# Mutating a nanobody against CutA

The target is the divalent-cation tolerance protein CutA from Verrucomicrobiota.

Target sequence: MKLALTTFATQEEAAAVVRQLLEERVIACGTILPPARSLYVWHGKVEDSTESVVLLKTGASRLDDLRERLLALHPYDTPEFVVLDPETASPAYLAWVRQSCGE

Starting nanobody: EVQLVESGGGLVQAGGSLRLSCAASGRTVSELLMGWFRQAPGKERTFVARIKATDGRTYYADSVKGRFTISRDNAKNTVYLQMNSLKPEDTAIYYCAAGDALSPHGIFDYWGQGTQVTVSS

Structure prediction before any mutation:
Amino acid sequence: MKLALTTFATQEEAAAVVRQLLEERVIACGTILPPARSLYVWHGKVEDSTESVVLLKTGASRLDDLRERLLALHPYDTPEFVVLDPETASPAYLAWVRQSCGE
Amino acid sequence: EVQLVESGGGLVQAGGSLRLSCAASGRTVSELLMGWFRQAPGKERTFVARIKATDGRTYYADSVKGRFTISRDNAKNTVYLQMNSLKPEDTAIYYCAAGDALSPHGIFDYWGQGTQVTVSS
Repeated sequence: MKLALTTFATQEEAAAVVRQLLEERVIACGTILPPARSLYVWHGKVEDSTESVVLLKTGASRLDDLRERLLALHPYDTPEFVVLDPETASPAYLAWVRQSCGE
Repeated sequence: EVQLVESGGGLVQAGGSLRLSCAASGRTVSELLMGWFRQAPGKERTFVARIKATDGRTYYADSVKGRFTISRDNAKNTVYLQMNSLKPEDTAIYYCAAGDALSPHGIFDYWGQGTQVTVSS
């Protein structure tokens, strides 16, 4: 399996995109974290934005499809899409993830 | 640099309609993330609608979904907010905003001065 990090401006936008990705079966789960602060330098100034962080869980074979669909659906023109490779996952959980993505 | 000028605000009775306009200069609206925000008295500015630079896909706050429509006219370099079925809770100053499509955080860098919308019961 793979994890992917992305961010949204609101919980509402995050939920809408996660729901669509679930309907398309390109993810098994999207966990929407409580609102977070993103601090970063932009145009020479430190910005302090409120964003919703999302953890997407998918099968390894669906990662390219997930990247394509997330980039198309995301409200940002240049969204965050950072892939994490889990060292391990419990066998039953991994099986559920694979089945949910049609693997 | 980008400059934004809103127009079309006013007083309207509940159930009525208004169309807000946002004339942009300095850059083409087709190259920018464009959006509308509103600020009610004593409250923080909140998201209303946005239109994505890359494909023109639109996004709305749940409170306005089905009643408001964002659109753009590239020939006039203008973005619109069509507001239908207005409610007293829609009373606010409406701001046009523009952002650099390259921002990975969807930030709006440029803001208009705002236009007042007042919905009477």

Numbering is sequential along each chain. The site includes a helix end and loop running from target Leu71 to Glu80, and strands carrying Tyr40, Trp42, Glu47 and Glu51. The nanobody's CDR2 lies along the first region, while CDR3 reaches both.

Every structure and effect here comes from a model's prediction of the interface, not from measurement. Each design mutates the best nanobody so far, the incumbent, and is compared with it.

## 1. Leu102Ile

In our computational screen, Leu102Ile is predicted to leave binding unchanged. This CDR3 leucine only grazes target Trp42 and Thr78. Isoleucine, equally hydrophobic but branched nearer the backbone, rests against Trp42 with no evident benefit. The starting nanobody remains the incumbent.

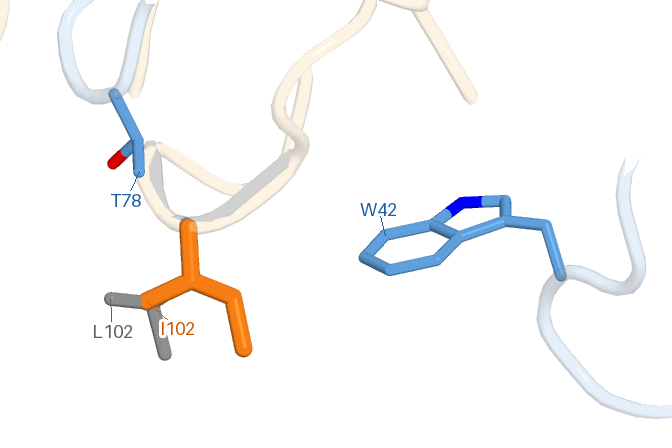
Leu102Ile beside target Trp42 and Thr78, with the old side chain gray, the new one orange and target residues blue. Throughout, dashed lines are the polar contacts of just the one model drawn; the text counts only contacts that most of the models share.

## 2. Ala53Leu + Tyr59Gln + Gly106Ser

Ala53Leu + Tyr59Gln + Gly106Ser is expected to impair binding severely. In the incumbent's CDR2, the Ala53 backbone hydrogen-bonds to target Asp77, while Tyr59 bonds to the backbone of target Leu73 and His74 and lies against Pro75. CDR3 Gly106 brushes target Tyr76. The variant cannot be placed reliably on CutA, and no single mutation can be blamed.

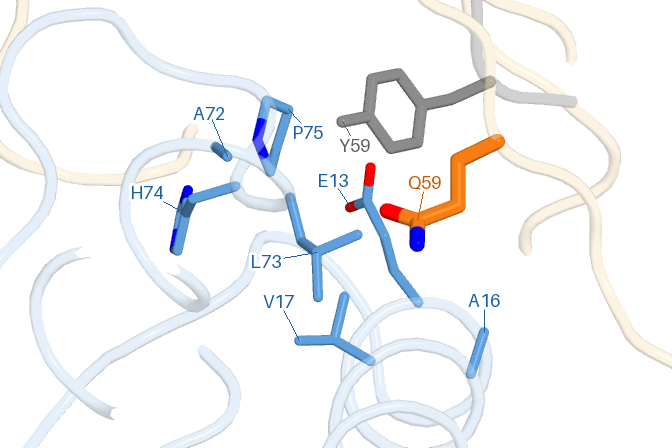
Tyr59Gln with target Glu13 and Ala72 through Pro75.

## 3. Ser103Tyr

With Ser103Tyr, predicted binding goes down sharply. The small CDR3 serine sits against target Trp42, and with tyrosine the model finds no convincing bound arrangement. The large ring may not fit there.

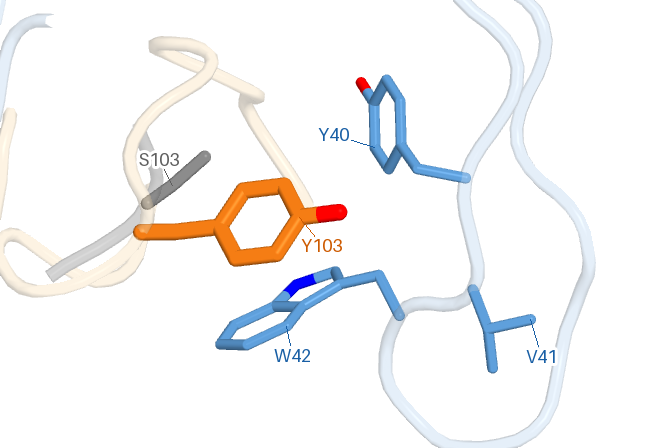
Ser103Tyr with target Tyr40, Val41 and Trp42.

## 4. Leu32Tyr + Leu102Arg + Ser103Asp

The modelled grip of the Leu32Tyr + Leu102Arg + Ser103Asp variant neither tightens nor loosens. CDR1 position 32 makes no lasting contact either way, and Arg102 is as peripheral as leucine. Asp103 keeps the contact with target Trp42 and adds a hydrogen bond to Tyr40. However, binder His105 loses its bond to target Glu51 and binder Ile107 leaves Trp42, so gains and losses may cancel.

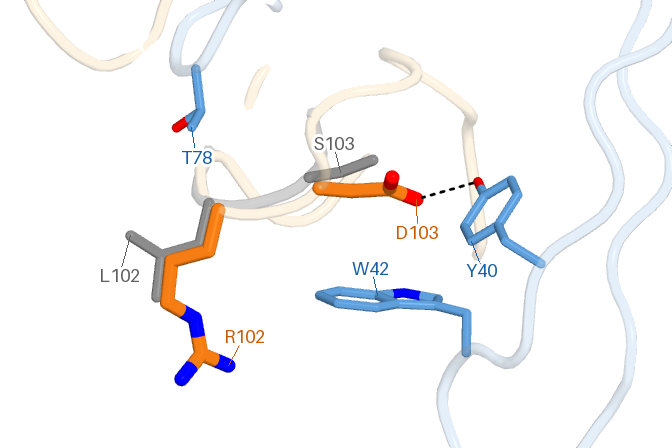
Ser103Asp and Leu102Arg with target Tyr40, Trp42 and Thr78.

## 5. Lys52Glu + Gly106Val + Asp109Glu

Lys52Glu + Gly106Val + Asp109Glu is predicted to weaken binding greatly. CDR2 Lys52 normally hydrogen-bonds to the target His74 backbone and lies along Pro75 and Asp77, while CDR3 Asp109 bonds to target Trp42. No dependable complex emerges. A glutamate near Asp77 could be repelled, but stiffening Gly106 or lengthening Asp109 could also matter.

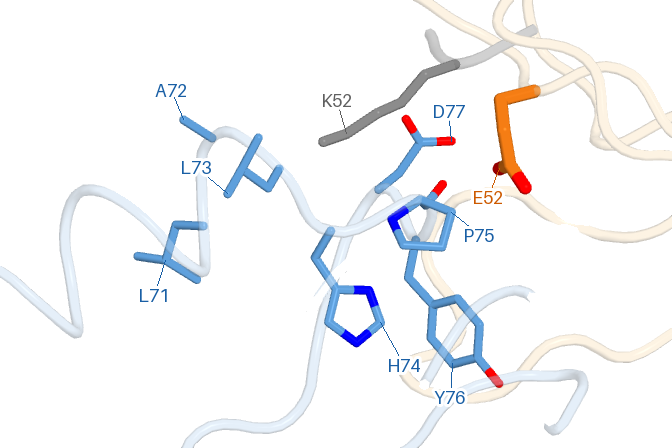
Lys52Glu with target Leu71 through Asp77.

## 6. Ile107Lys

Ile107Lys is expected to improve binding. The CDR3 isoleucine lies against target Trp42 and Glu47. Lysine keeps both contacts and adds a salt bridge to Glu47, although binder Lys52 slips off target Pro75. A hydrocarbon stem with a positive tip seems suited to this aromatic and acidic pair. This design becomes the incumbent.

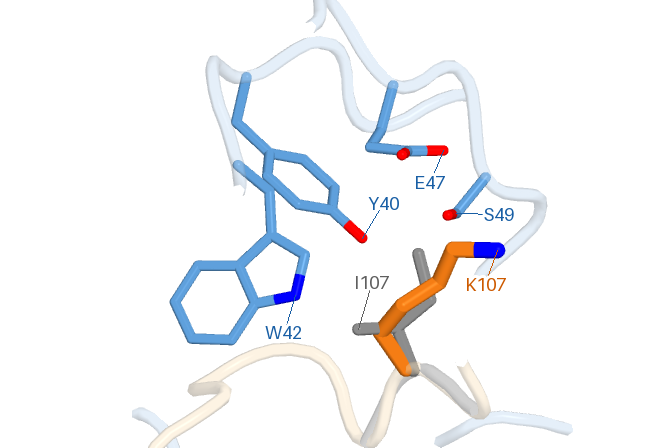
Ile107Lys with target Tyr40, Trp42, Glu47 and Ser49.

## 7. Asp55Asn + Leu102Lys + Ser103Leu

With Asp55Asn + Leu102Lys + Ser103Leu, expected binding stays put. In CDR2, Asn55 turns a glancing contact with target Ala72 into a hydrogen bond to its backbone. Lys102 stays marginal, and Leu103 meets target Trp42 as serine did. Binder Arg57 gains contact with target Leu73, while framework Asp62 leaves target Glu12. The incumbent is unchanged.

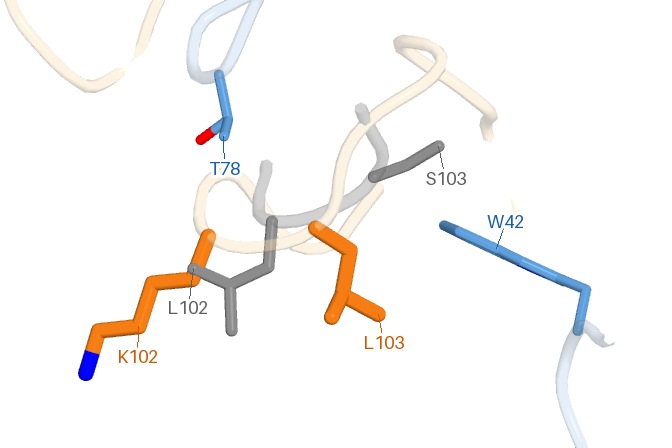
Ser103Leu and Leu102Lys with target Trp42 and Thr78.

## 8. Ser103Leu

The computed grip of the Ser103Leu variant loosens. Leucine reaches target Tyr40 as well as Trp42, but binder Lys107 loses its Trp42 contact. The larger side chain may disturb its neighbour in this setting, which suggests that another mutation offset it in design 7.

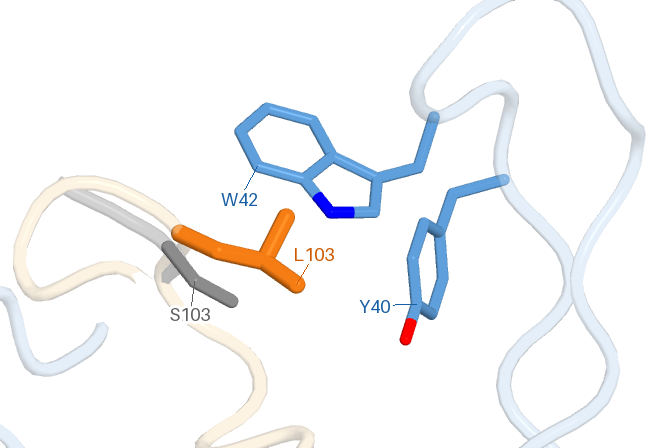
Ser103Leu with target Tyr40 and Trp42.

## 9. Asp55Asn

In the screen, Asp55Asn is predicted to strengthen binding. The hydrogen bond to the target Ala72 backbone reappears, plausibly because an amide can donate to a carbonyl oxygen and a charged aspartate cannot. Binder Lys52 also settles against target His74 and Tyr76, and Arg57 against Leu73, while framework Asp62 loses its bond to Glu12. The incumbent now carries Asp55Asn + Ile107Lys.

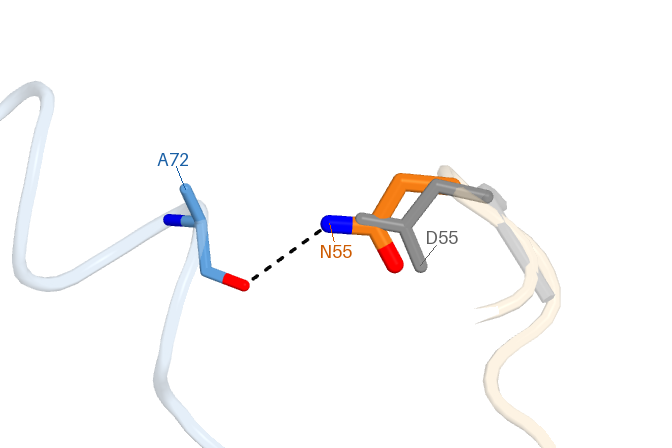
Asp55Asn with target Ala72.

## 10. Ala53Ile + Arg57Pro + Lys107Asp

Ala53Ile + Arg57Pro + Lys107Asp is expected to impair binding heavily. Ile53 keeps its backbone bond to target Asp77, but CDR2 Pro57 gives up target Leu73, and binder Asn55 loses its bond to Ala72. Asp107 bonds to target Tyr40 yet replaces the Glu47 salt bridge with two nearby negative charges. Both repulsion and a distorted CDR2 are plausible causes.

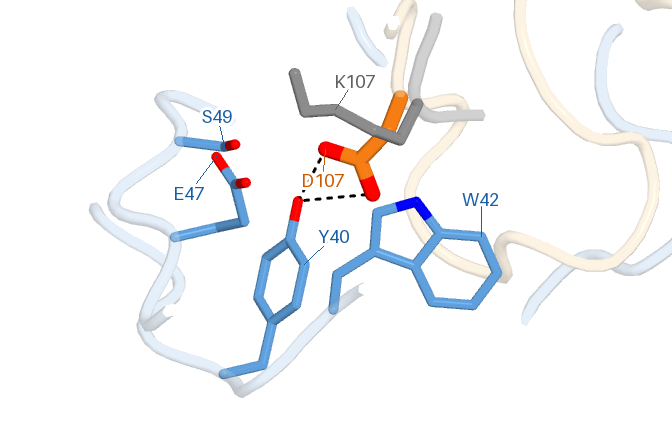
Lys107Asp with target Tyr40, Trp42, Glu47 and Ser49.

## 11. Leu102Ile + Ser103Gly + His105Tyr

With Leu102Ile + Ser103Gly + His105Tyr, predicted binding goes down. Ile102 stays peripheral, and Gly103 only skims target Trp42. CDR3 Tyr105 retains histidine's contacts with target Tyr40 and Glu51 and its backbone bond to Tyr76. It also reaches Trp42, but lacks the hydrogen bond to Glu51. Binder Arg50 loses its salt bridge to target Glu13 too, so the cost cannot be assigned to one change.

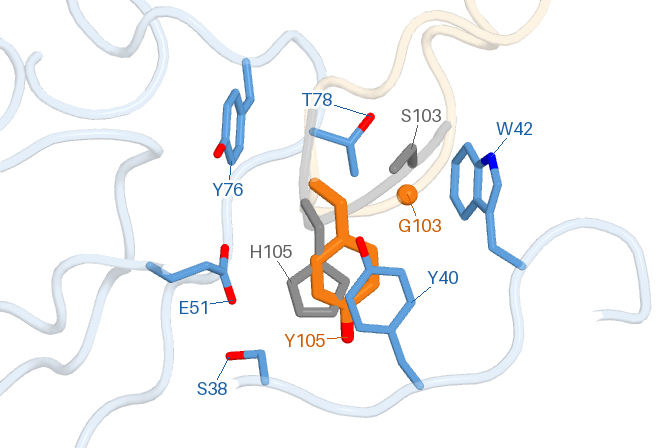
His105Tyr and Ser103Gly with target Tyr40, Trp42, Glu51 and Tyr76.

## 12. Arg57Glu + Tyr59Asn + Asp100Phe

The modelled grip of the Arg57Glu + Tyr59Asn + Asp100Phe variant loosens drastically. Glu57 leaves target Leu73. Asn59 still touches target Pro75 but loses tyrosine's bonds to the Leu73 and His74 backbone, perhaps because it is too short. CDR3 Phe100 keeps contact with target Trp42 and adds His43, which does not rescue the design.

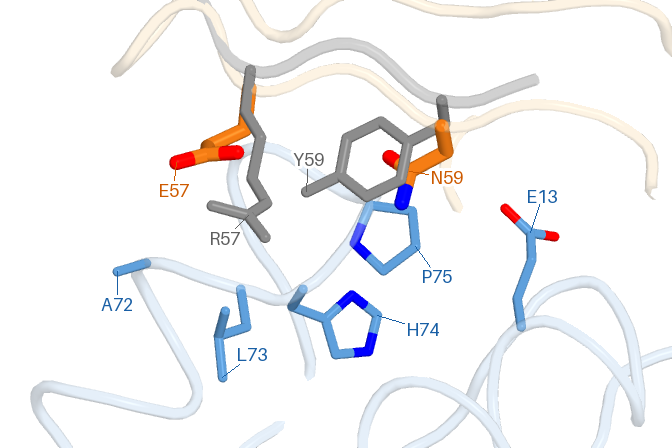
Tyr59Asn and Arg57Glu with target Glu13 and Ala72 through Pro75.

## 13. Leu102Lys

Leu102Lys is predicted to leave binding essentially unchanged. Like leucine, lysine just brushes target Trp42 and Thr78, so this position seems to tolerate either charged or hydrophobic side chains. The incumbent keeps leucine.

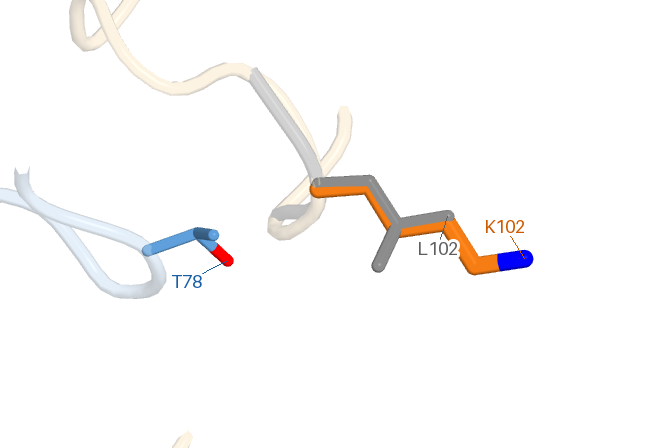
Leu102Lys with target Thr78.

## 14. Ala53Gly + Leu102Ile + Pro104Trp

Ala53Gly + Leu102Ile + Pro104Trp is expected to impair binding severely. CDR3 Pro104 normally sits lightly against target Thr7, Tyr76 and Thr78 through Glu80, and the variant has no trustworthy docked position. Since Leu102Ile alone was neutral earlier, the likelier causes are a bulky tryptophan in this enclosed spot or a more flexible CDR2 at Gly53.

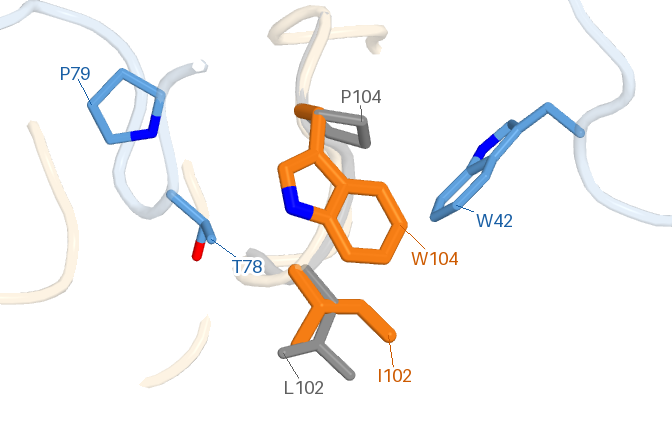
Pro104Trp and Leu102Ile with target Trp42, Thr78 and Pro79.

## 15. Thr54Lys + Ala101Arg + Ser103Val

With Thr54Lys + Ala101Arg + Ser103Val, expected binding goes down. CDR2 Thr54 holds target Asp77 through both backbone and side chain. Lysine keeps only the backbone bond and forms no salt bridge. In CDR3, Arg101 preserves alanine's contact with Asp77 and backbone bond to target Thr78, and Val103 still meets Trp42. The lost threonine hydroxyl is a reasonable suspect, though not isolated.

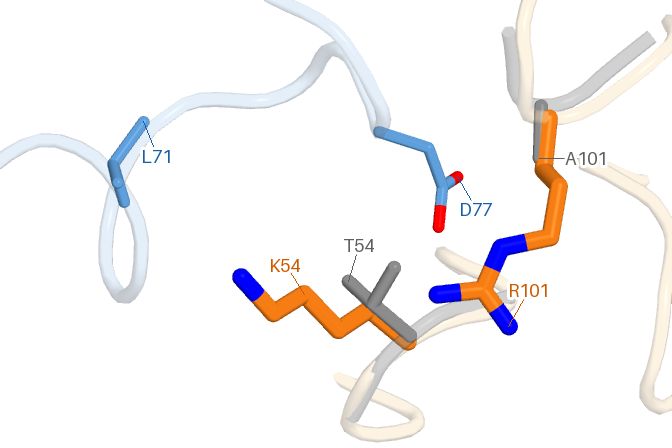
Ala101Arg and Thr54Lys with target Leu71 and Asp77.

## 16. Leu32Tyr + Leu33Ala + Leu102Lys

The computed grip of the Leu32Tyr + Leu33Ala + Leu102Lys variant tightens. Tyr32 makes no lasting contact, CDR1 Ala33 grazes target Asp77 but no longer Pro75, and Lys102 stays peripheral. Binder Lys52 trades target Tyr76 for Pro75, and Arg50 loses its Glu13 salt bridge. These contacts do not explain the gain. Leu102Lys alone was neutral, which hints at an indirect role for CDR1. All three mutations join the incumbent.

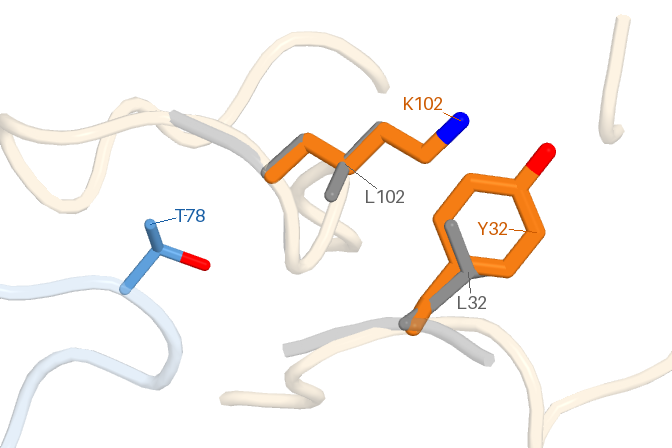
Leu102Lys and Leu32Tyr with target Thr78.

## 17. Asp109Leu

In the screen, Asp109Leu is predicted to weaken binding. Leucine cannot accept aspartate's hydrogen bond from target Trp42, and binder Lys107 also leaves that ring. Binder Lys52 and Asn55 lose their bonds to target Ala72, although the Arg50 salt bridge returns. Asp109 may help seat the whole nanobody.

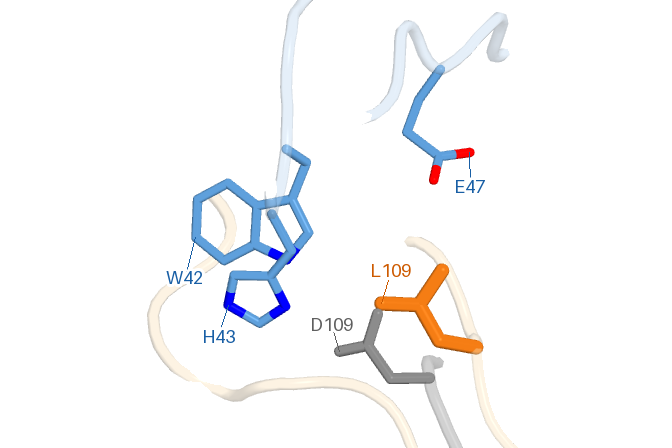
Asp109Leu with target Trp42, His43 and Glu47.

## 18. His105Ile

His105Ile is expected to impair binding. Isoleucine keeps the contacts with target Tyr40 and Glu51 and the backbone bond to Tyr76, but cannot hydrogen-bond to Glu51. Tyr105 lacked that bond too, suggesting that histidine's polar ring matters beyond filling space.

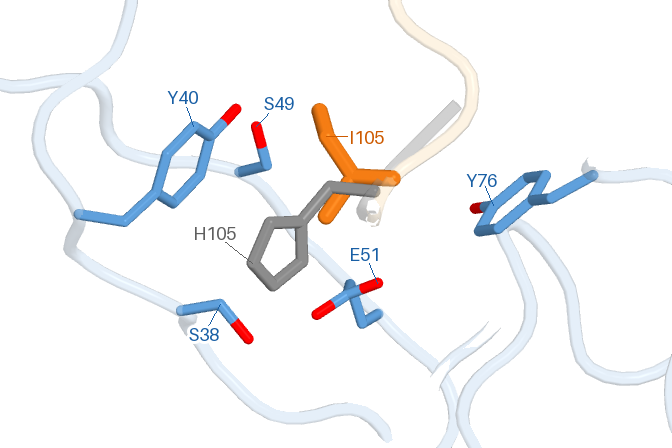
His105Ile with target Tyr40, Glu51 and Tyr76.

## 19. Thr54Glu

With Thr54Glu, predicted binding goes down. The backbone bond to target Asp77 survives, but a repelling negative charge replaces threonine's hydroxyl bond. Binder Lys52 and Asn55 also lose their bonds to target Ala72. As with Lys54, the missing side-chain bond to Asp77 may be part of the cost.

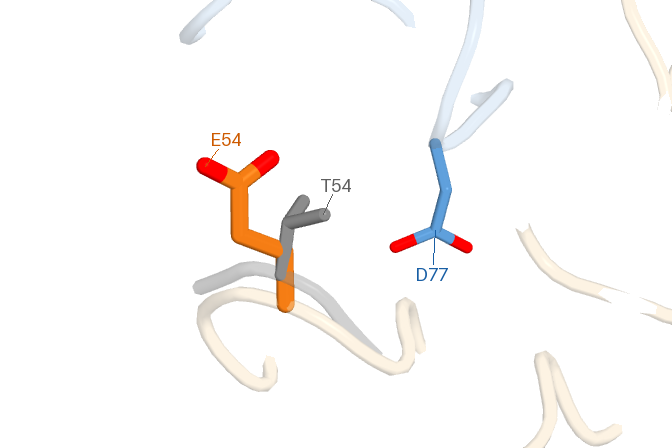
Thr54Glu with target Asp77.

## The best design

Design 16 is best overall, carrying Leu32Tyr + Leu33Ala + Asp55Asn + Leu102Lys + Ile107Lys. It is predicted to bind far better than the start, with moderate confidence in the modelled interface.

Final sequence: EVQLVESGGGLVQAGGSLRLSCAASGRTVSEYAMGWFRQAPGKERTFVARIKATNGRTYYADSVKGRFTISRDNAKNTVYLQMNSLKPEDTAIYYCAAGDAKSPHGKFDYWGQGTQVTVSS

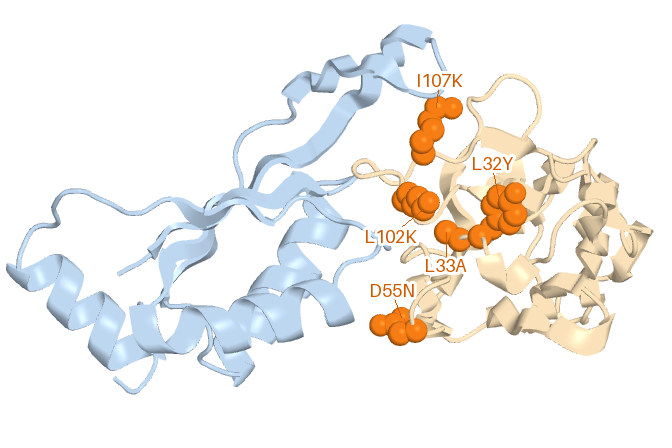
The final complex, with the target pale blue, the binder pale orange and side chains that differ from the start as orange spheres.

## What CutA wants from a binder

The predictions favor a CDR2 that donates hydrogen bonds to the target backbone from Leu71 to His74, using Lys52, Asn55 and Tyr59. Target Asp77 is held by the backbone of binder positions 53 and 54 and by the small hydroxyl side chain of Thr54.

In CDR3, they favor a compact residue at 103 against target Trp42, histidine at 105 for target Glu51, and aspartate at 109 to accept a bond from Trp42. Lysine suits 107, between target Trp42 and Glu47, although its salt bridge is absent from the final model. Position 102 is permissive, and the CDR1 changes are supported only in combination.

The predictions argue against bulk at 103, hydrophobic replacements at 105 and 109, and negative charge at 54. Acidic residues at 52 and 107 and changes to Tyr59 or Pro104 also look risky, but were tried only alongside other mutations.